The chemical problem at this site was how to cover a few aromatic side chains on a surface crowded with carboxylates, which are costly to strip of water. The target was a DUF7691 domain-containing protein from Malaciobacter, and the binder was an 81-residue minibinder. All structures and binding outcomes here were computed predictions, not measurements.

Target sequence: MSSEVIAYAVDRKKIKEIYGCKDKDFISDFMSEFSDEIEELAEDFDVNLSDFESRLDLIVNAKPYGEDDNVWIYNSLYEMFCQKYGELIEHEEFMCYLEDAIDDTPRTAFLQIPADKDFEGADYYSIAYEDLDTFKKIFLTKPSYAHEDYYIDEVNTIFDFAKENKRDLVFFAY

Starting binder: GLSESQREFLENVSEKLKEFEIRSKAIDKLLRKVGVTVDDELDITVDEEILSKFDKNELNRYYANFLYKLYMNKKRRDRRQ

The binder met the target through its fourth helix, the start of its second helix and the loop preceding that. Each round mutated the parent sequence, meaning the best binder so far.

## Round 1: positions 24, 33 and 79

In Ser24→Glu/Lys33→Arg/Arg79→Gly, the loop serine had hydrogen-bonded to the backbone of target Tyr174, while the two helical residues had only grazed the target. The triple substitution greatly reduced predicted affinity.

No reliable bound arrangement emerged. A glutamate beside Tyr174, where the target chain ended, may have been repelled, and glycine may have loosened the fourth helix.

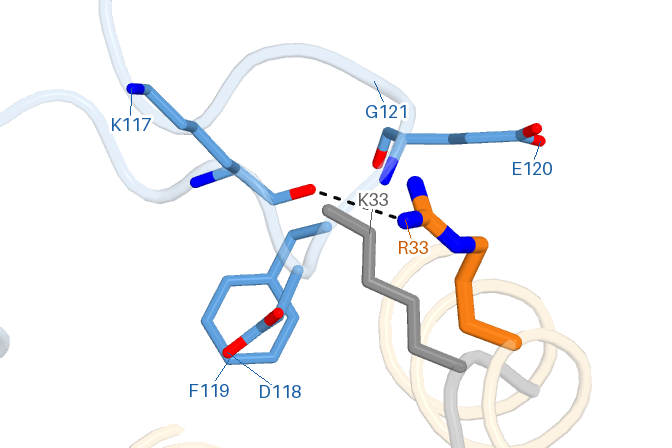
Lys33→Arg near target Asp118, Glu120 and Gly121, with the old side chain gray, the new one orange and target residues blue. The close-ups each come from a single predicted structure, whose polar contacts are dashed; some don't hold up in repeat predictions, and the text doesn't count them.

## Round 2: positions 24, 61, 73 and 76

Ser24→His/Arg61→Asn/Asn73→Met/Arg76→His replaced both residues that hydrogen-bonded to the target's Tyr174 backbone, along with the fourth-helix arginines paired with its Asp68 and Glu4. In this variant, predicted recognition of the target was far poorer.

The binder could not be placed with confidence. Losing several polar anchors together was a plausible cause, though their contributions could not be separated.

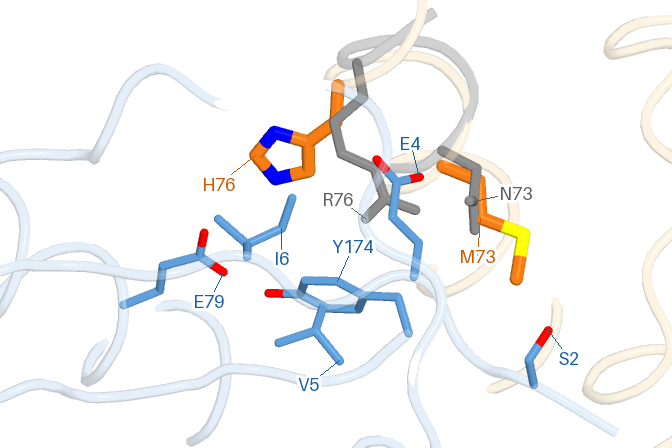
Arg76→His and Asn73→Met beside target Glu4, Ile6 and Tyr174.

## Round 3: position 61

Arg61→Tyr changed a single residue, which had lain against target Phe119 and formed a salt bridge with Asp68. The mutation seemed to diminish modelled affinity.

The bound geometry was again uncertain. Tyrosine offers packing surface but no positive charge, so this acidic stretch of the target probably preferred arginine's charge and reach.

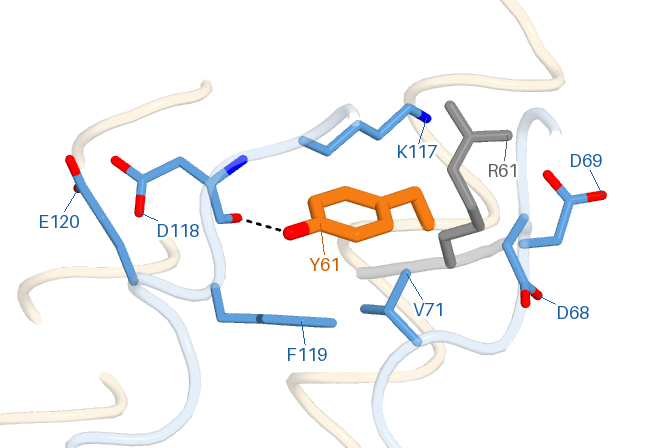
Arg61→Tyr among target Asp68, Asp69 and Phe119.

## Round 4: positions 68, 73 and 79

Tyr68→Ile/Asn73→Ile/Arg79→Ile ran along the fourth helix. The tyrosine had nestled among target Phe45, Trp72, Ser76 and Tyr174, the asparagine had bonded to the Tyr174 backbone, and the arginine had brushed Leu88. Incorporating the isoleucines was predicted to reduce affinity.

There was no dependable complex to inspect. Isoleucine presumably could replace neither the broad ring nor the hydrogen-bonding amide.

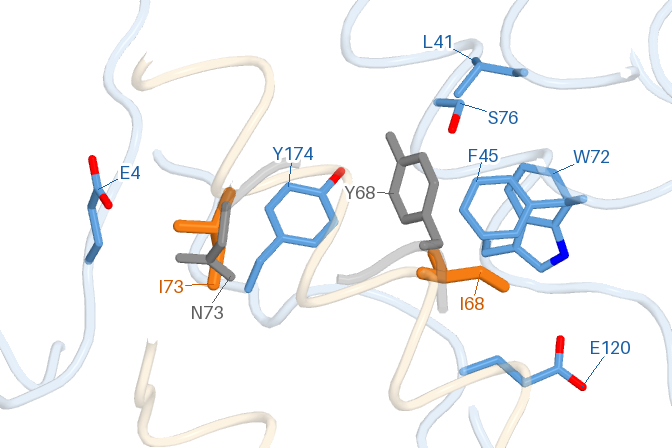
Tyr68→Ile and Asn73→Ile with target Phe45, Trp72 and Tyr174.

## Round 5: positions 61, 69 and 72

Arg61→Lys/Lys69→Ser/Met72→Tyr altered the salt-bridge partners of target Asp68 and Asp123, plus a methionine resting on Tyr174. The combination appeared to hurt predicted binding badly.

With no trustworthy placement, contacts could not explain why. Position 61 kept its charge, leaving lysine's different geometry, the charge lost at 69 and crowding at 72 as possibilities.

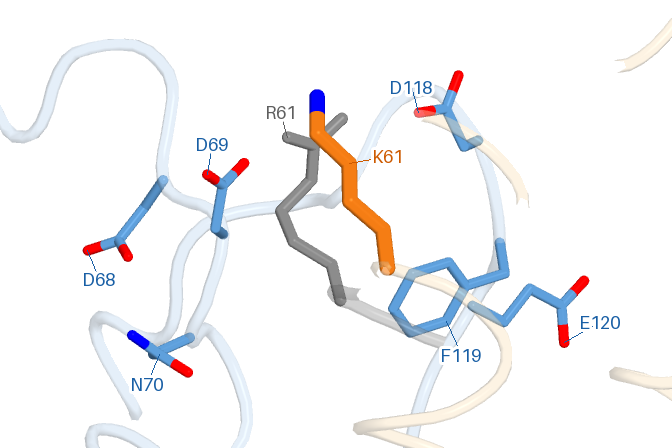
Arg61→Lys near target Asp68, Asp69 and Phe119.

## Round 6: positions 25, 67 and 80

Before Lys25→Val/Leu67→Glu/Arg80→Thr, the lysine had touched target Tyr97, the leucine Phe45, and the arginine Glu4, Glu93 and the His91 backbone. Under these mutations, computed affinity held about steady, and the starting design remained the parent sequence.

Binder Val25 and Glu67 kept their aromatic neighbours, whereas Thr80 made no lasting contact. Binder Asn65 gained a hydrogen bond to the target's Glu120 backbone, and binder Arg23 lost its backbone bond to target Ser2. The contacts at position 80 were apparently dispensable or compensated.

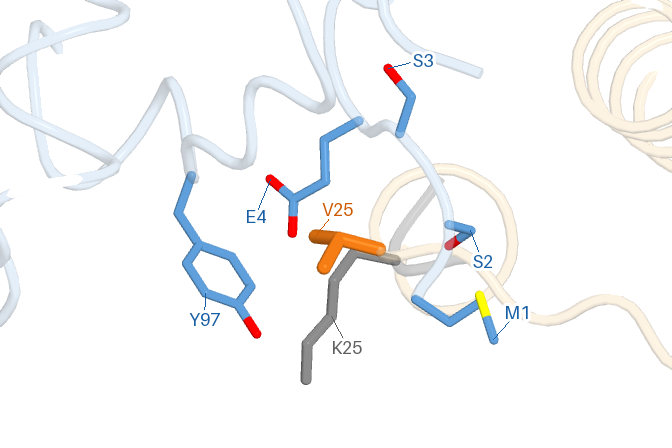
Lys25→Val beside target Ser2 and Tyr97.

## Round 7: positions 23, 25, 64 and 69

Arg23→Tyr/Lys25→Arg/Ala64→Lys/Lys69→Ile involved both binding segments. The old residues had contacted, respectively, target Met1 and Ser2, Tyr97, Trp72, and Asp123. The fourfold substitution enhanced predicted affinity and became the parent sequence.

Binder Tyr23 stayed on target Met1, while the new arginine took over the backbone bond to Ser2, lay against Ser3 and Tyr97, and paired with Glu99. Binder Lys64 hydrogen-bonded to target Asn70, the isoleucine settled against Ala122 and Tyr174, and binder Arg61 gave up its Asp68 salt bridge to touch Asp69. The new ion pair and nonpolar packing may both have helped, but no mutation was tested alone.

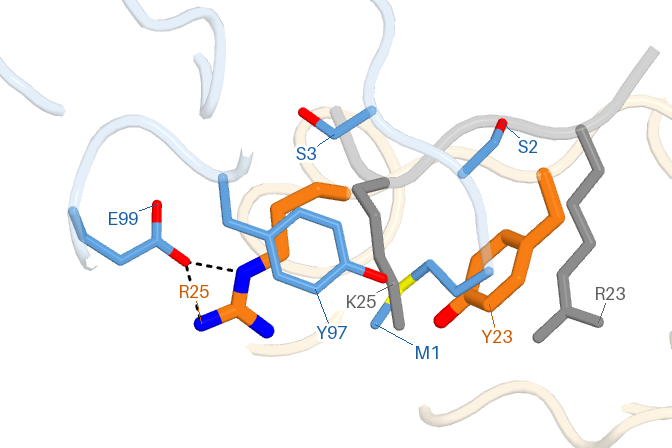
Lys25→Arg and Arg23→Tyr with target Met1, Ser2, Tyr97 and Glu99.

## Round 8: positions 68, 75, 76 and 80

Tyr68→Leu/Lys75→Arg/Arg76→His/Arg80→Asn replaced the ring against target Phe45, Trp72 and Ser76, a lysine skimming Glu40, and arginines contacting Glu4, Ile6 and Glu93. In this variant, modelled recognition was poorer.

The binder shifted, and its Leu68 no longer reached target Ser76. Binder Arg75 and Arg79 paired with target Glu37, the histidine bonded to Glu79, and the asparagine to Glu4 and the His91 backbone. Meanwhile, the second helix lost contacts with target Met1, Ser2 and Glu120, which perhaps outweighed those gains.

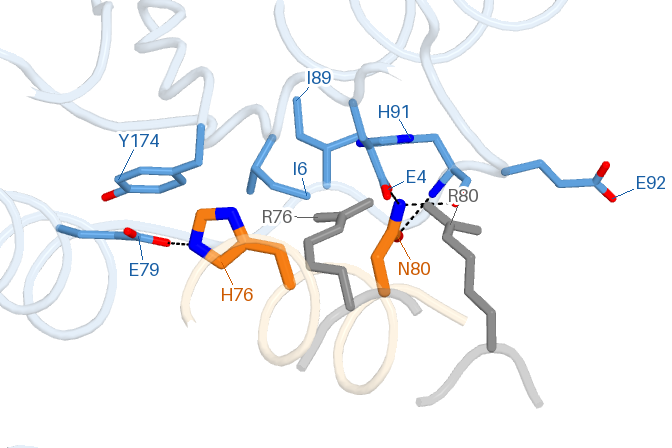
Arg76→His and Arg80→Asn near target Glu4, Glu79 and His91.

## Round 9: positions 23, 62 and 68

Tyr23→Glu/Tyr62→Leu/Tyr68→Asp removed one ring from target Met1, one without a regular partner, and one from the Phe45 and Trp72 patch. This seemed to diminish predicted affinity severely.

No convincing complex formed. Burying aspartate against aromatic rings was a likely penalty, as was bringing more negative charge to an acidic surface.

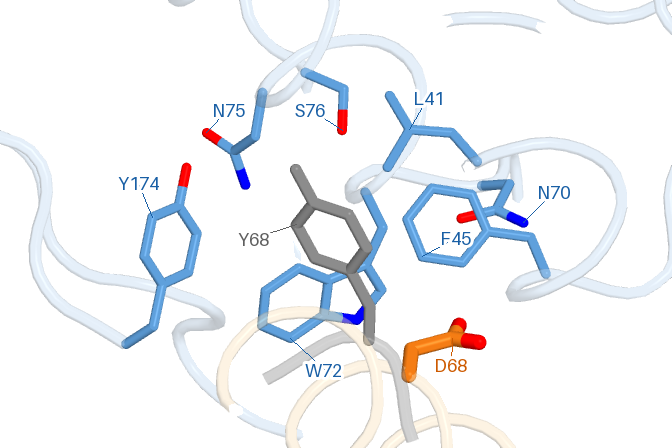
Tyr68→Asp among target Phe45, Trp72 and Ser76.

## Round 10: positions 23, 26, 65 and 75

Tyr23→Phe/Ala26→Leu/Asn65→Gln/Lys75→Glu changed residues that had met target Met1, Tyr174, the Trp72 backbone and, faintly, Glu40. Incorporating them lowered computed affinity.

Binder Phe23 added backbone hydrogen bonding to target Ser2, and the larger leucine and glutamine reached the target loop around Gly121. However, the glutamate found no partner, binder Ile69 lost target Ala122, and binder Tyr71 lost its bond to target Asp44. Crowding or charge repulsion may have cancelled the benefit of the extra packing.

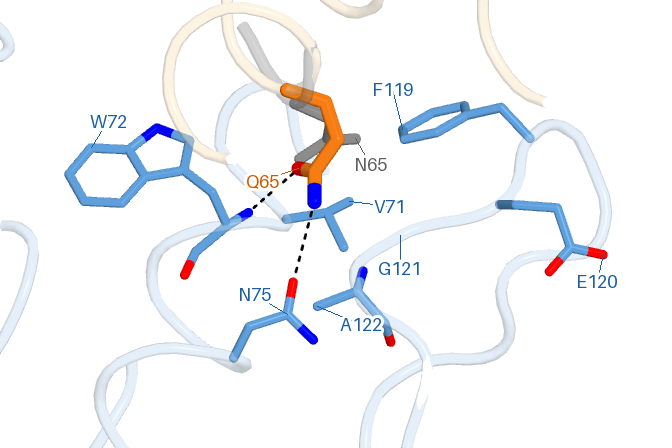
Asn65→Gln beside target Trp72, Asn75, Phe119 and Gly121.

## Round 11: position 40

Asp40→Glu lengthened a loop residue that had no persistent contact with the target. It looked neutral for predicted binding, and the parent sequence was retained.

The glutamate did not engage the target either, consistent with a conservative change outside the interface.

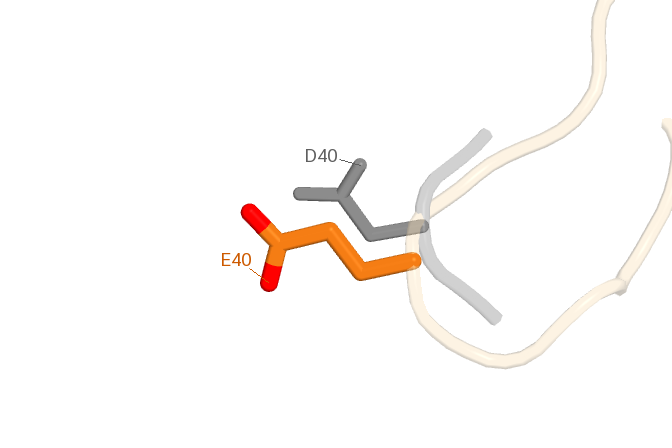
Asp40→Glu, with no target residue near enough to draw.

## Round 12: positions 3, 26 and 28

In Ser3→Glu/Ala26→Lys/Asp28→Glu, the loop serine had been free of stable target contacts, while the second-helix alanine and aspartate had touched target Tyr174 and Met1. Under these mutations, expected affinity went down.

Binder Lys26 bonded to the target's Gly121 backbone and paired with its Asp123, but binder Lys29 lost that same aspartate, so one salt bridge apparently just displaced another. Binder Glu28 let go of target Met1. As with leucine at 26, binder Ile69 and Leu30 lost target Ala122 and Glu120, suggesting that bulk here disturbed nearby packing.

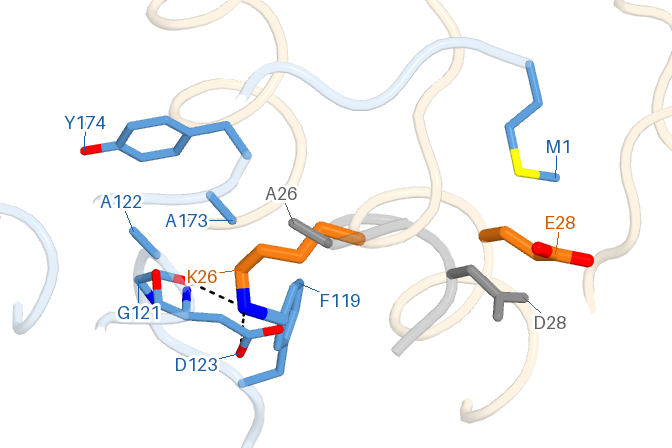
Ala26→Lys and Asp28→Glu with target Met1, Asp123 and Tyr174.

## Round 13: positions 3, 40 and 71

Ser3→Asp/Asp40→Glu/Tyr71→Arg combined two loop positions outside the interface with a tyrosine that had hydrogen-bonded to target Glu40 and Asp44 and leaned on Leu41 and Phe45. The substitutions enhanced modelled affinity, and all three were carried forward.

Binder Arg71 formed a salt bridge with target Asp44 while still touching Phe45, and the loop residues stayed unengaged. Charge pairing at 71 was the most natural explanation, although that mutation was never isolated.

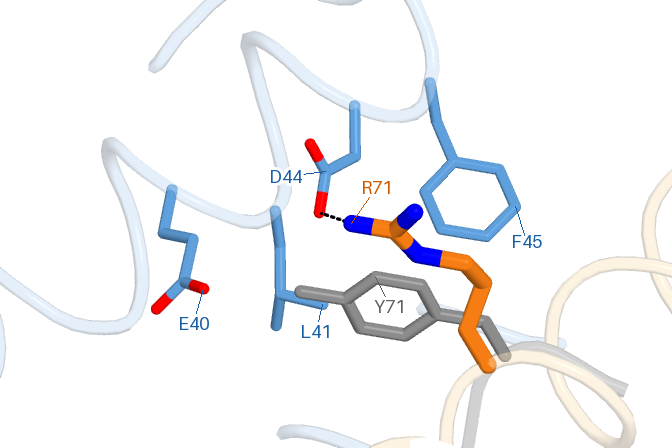
Tyr71→Arg facing target Glu40, Leu41, Asp44 and Phe45.

## Round 14: position 57

Asn57→Glu changed a fourth-helix residue in glancing contact with target Asp69. In this variant, predicted recognition was poorer.

The contact stayed marginal and did not itself explain the result. Repulsion from the target's run of Glu67, Asp68 and Asp69 seemed likely, since charges interact without touching.

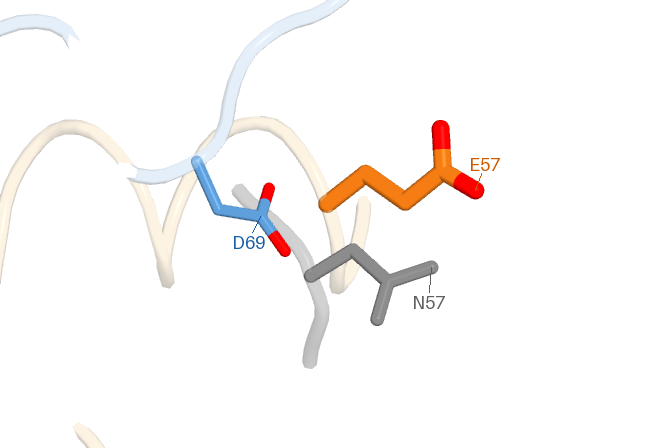
Asn57→Glu near target Asp69.

## Round 15: position 76

Arg76→Tyr replaced an arginine that, in this parent sequence, rested on target Ile6 and Tyr174 without a salt bridge. The mutation seemed to enhance computed affinity and was kept.

The ring preserved that packing, extended it to target Glu4 and Glu79, and hydrogen-bonded to Tyr8 and Glu79. Binder Asn73 and Arg77 gained contacts with target Glu4 and Ser2, while binder Arg80 lost its salt bridge to target Glu93. Tyrosine probably suited this spot by covering nonpolar surface while offering a hydroxyl to polar neighbours.

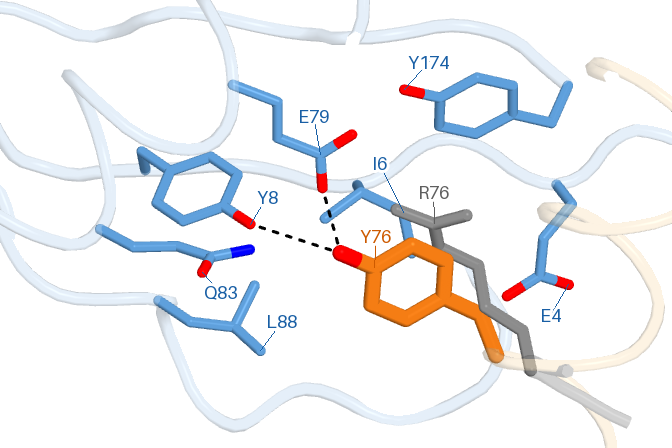
Arg76→Tyr among target Ile6, Tyr8, Glu79 and Tyr174.

## What the predictions favored

The best design came from round 15 and was predicted to bind far better than the start, with a confidently modelled interface. It carried Ser3→Asp/Arg23→Tyr/Lys25→Arg/Asp40→Glu/Ala64→Lys/Lys69→Ile/Tyr71→Arg/Arg76→Tyr.

Final binder: GLDESQREFLENVSEKLKEFEIYSRAIDKLLRKVGVTVDEELDITVDEEILSKFDKNELNRYYKNFLYILRMNKKYRDRRQ

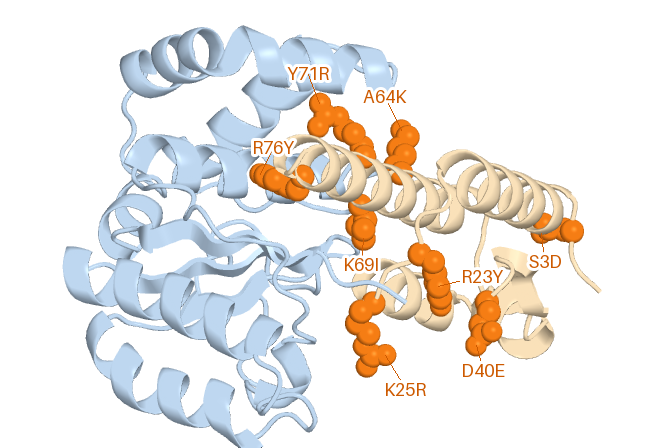
The final complex, with the target pale blue, the binder pale orange and side chains differing from the start as orange spheres.

The predictions favored an aromatic and nonpolar centre on the fourth helix: tyrosine at 68 against target Phe45 and Trp72, isoleucine at 69 and methionine at 72 against Tyr174, and tyrosine at 76 reaching Tyr8 and Glu79. Around it they favored basic residues at binder positions 25, 29, 61 and 71 facing target carboxylates, and small hydrogen-bonding residues at 24 and 73 holding the target's terminal backbone.

Single mutations supported arginine at 61, tyrosine at 76 and avoiding glutamate at 57; the rest was inferred from contacts and combined changes. On that weaker evidence, the predictions also favored keeping position 26 small, preserving the ring at 68 and keeping new acids away from 23, 24, 68 and 75, although added negative charge was tolerated at 3 and 67.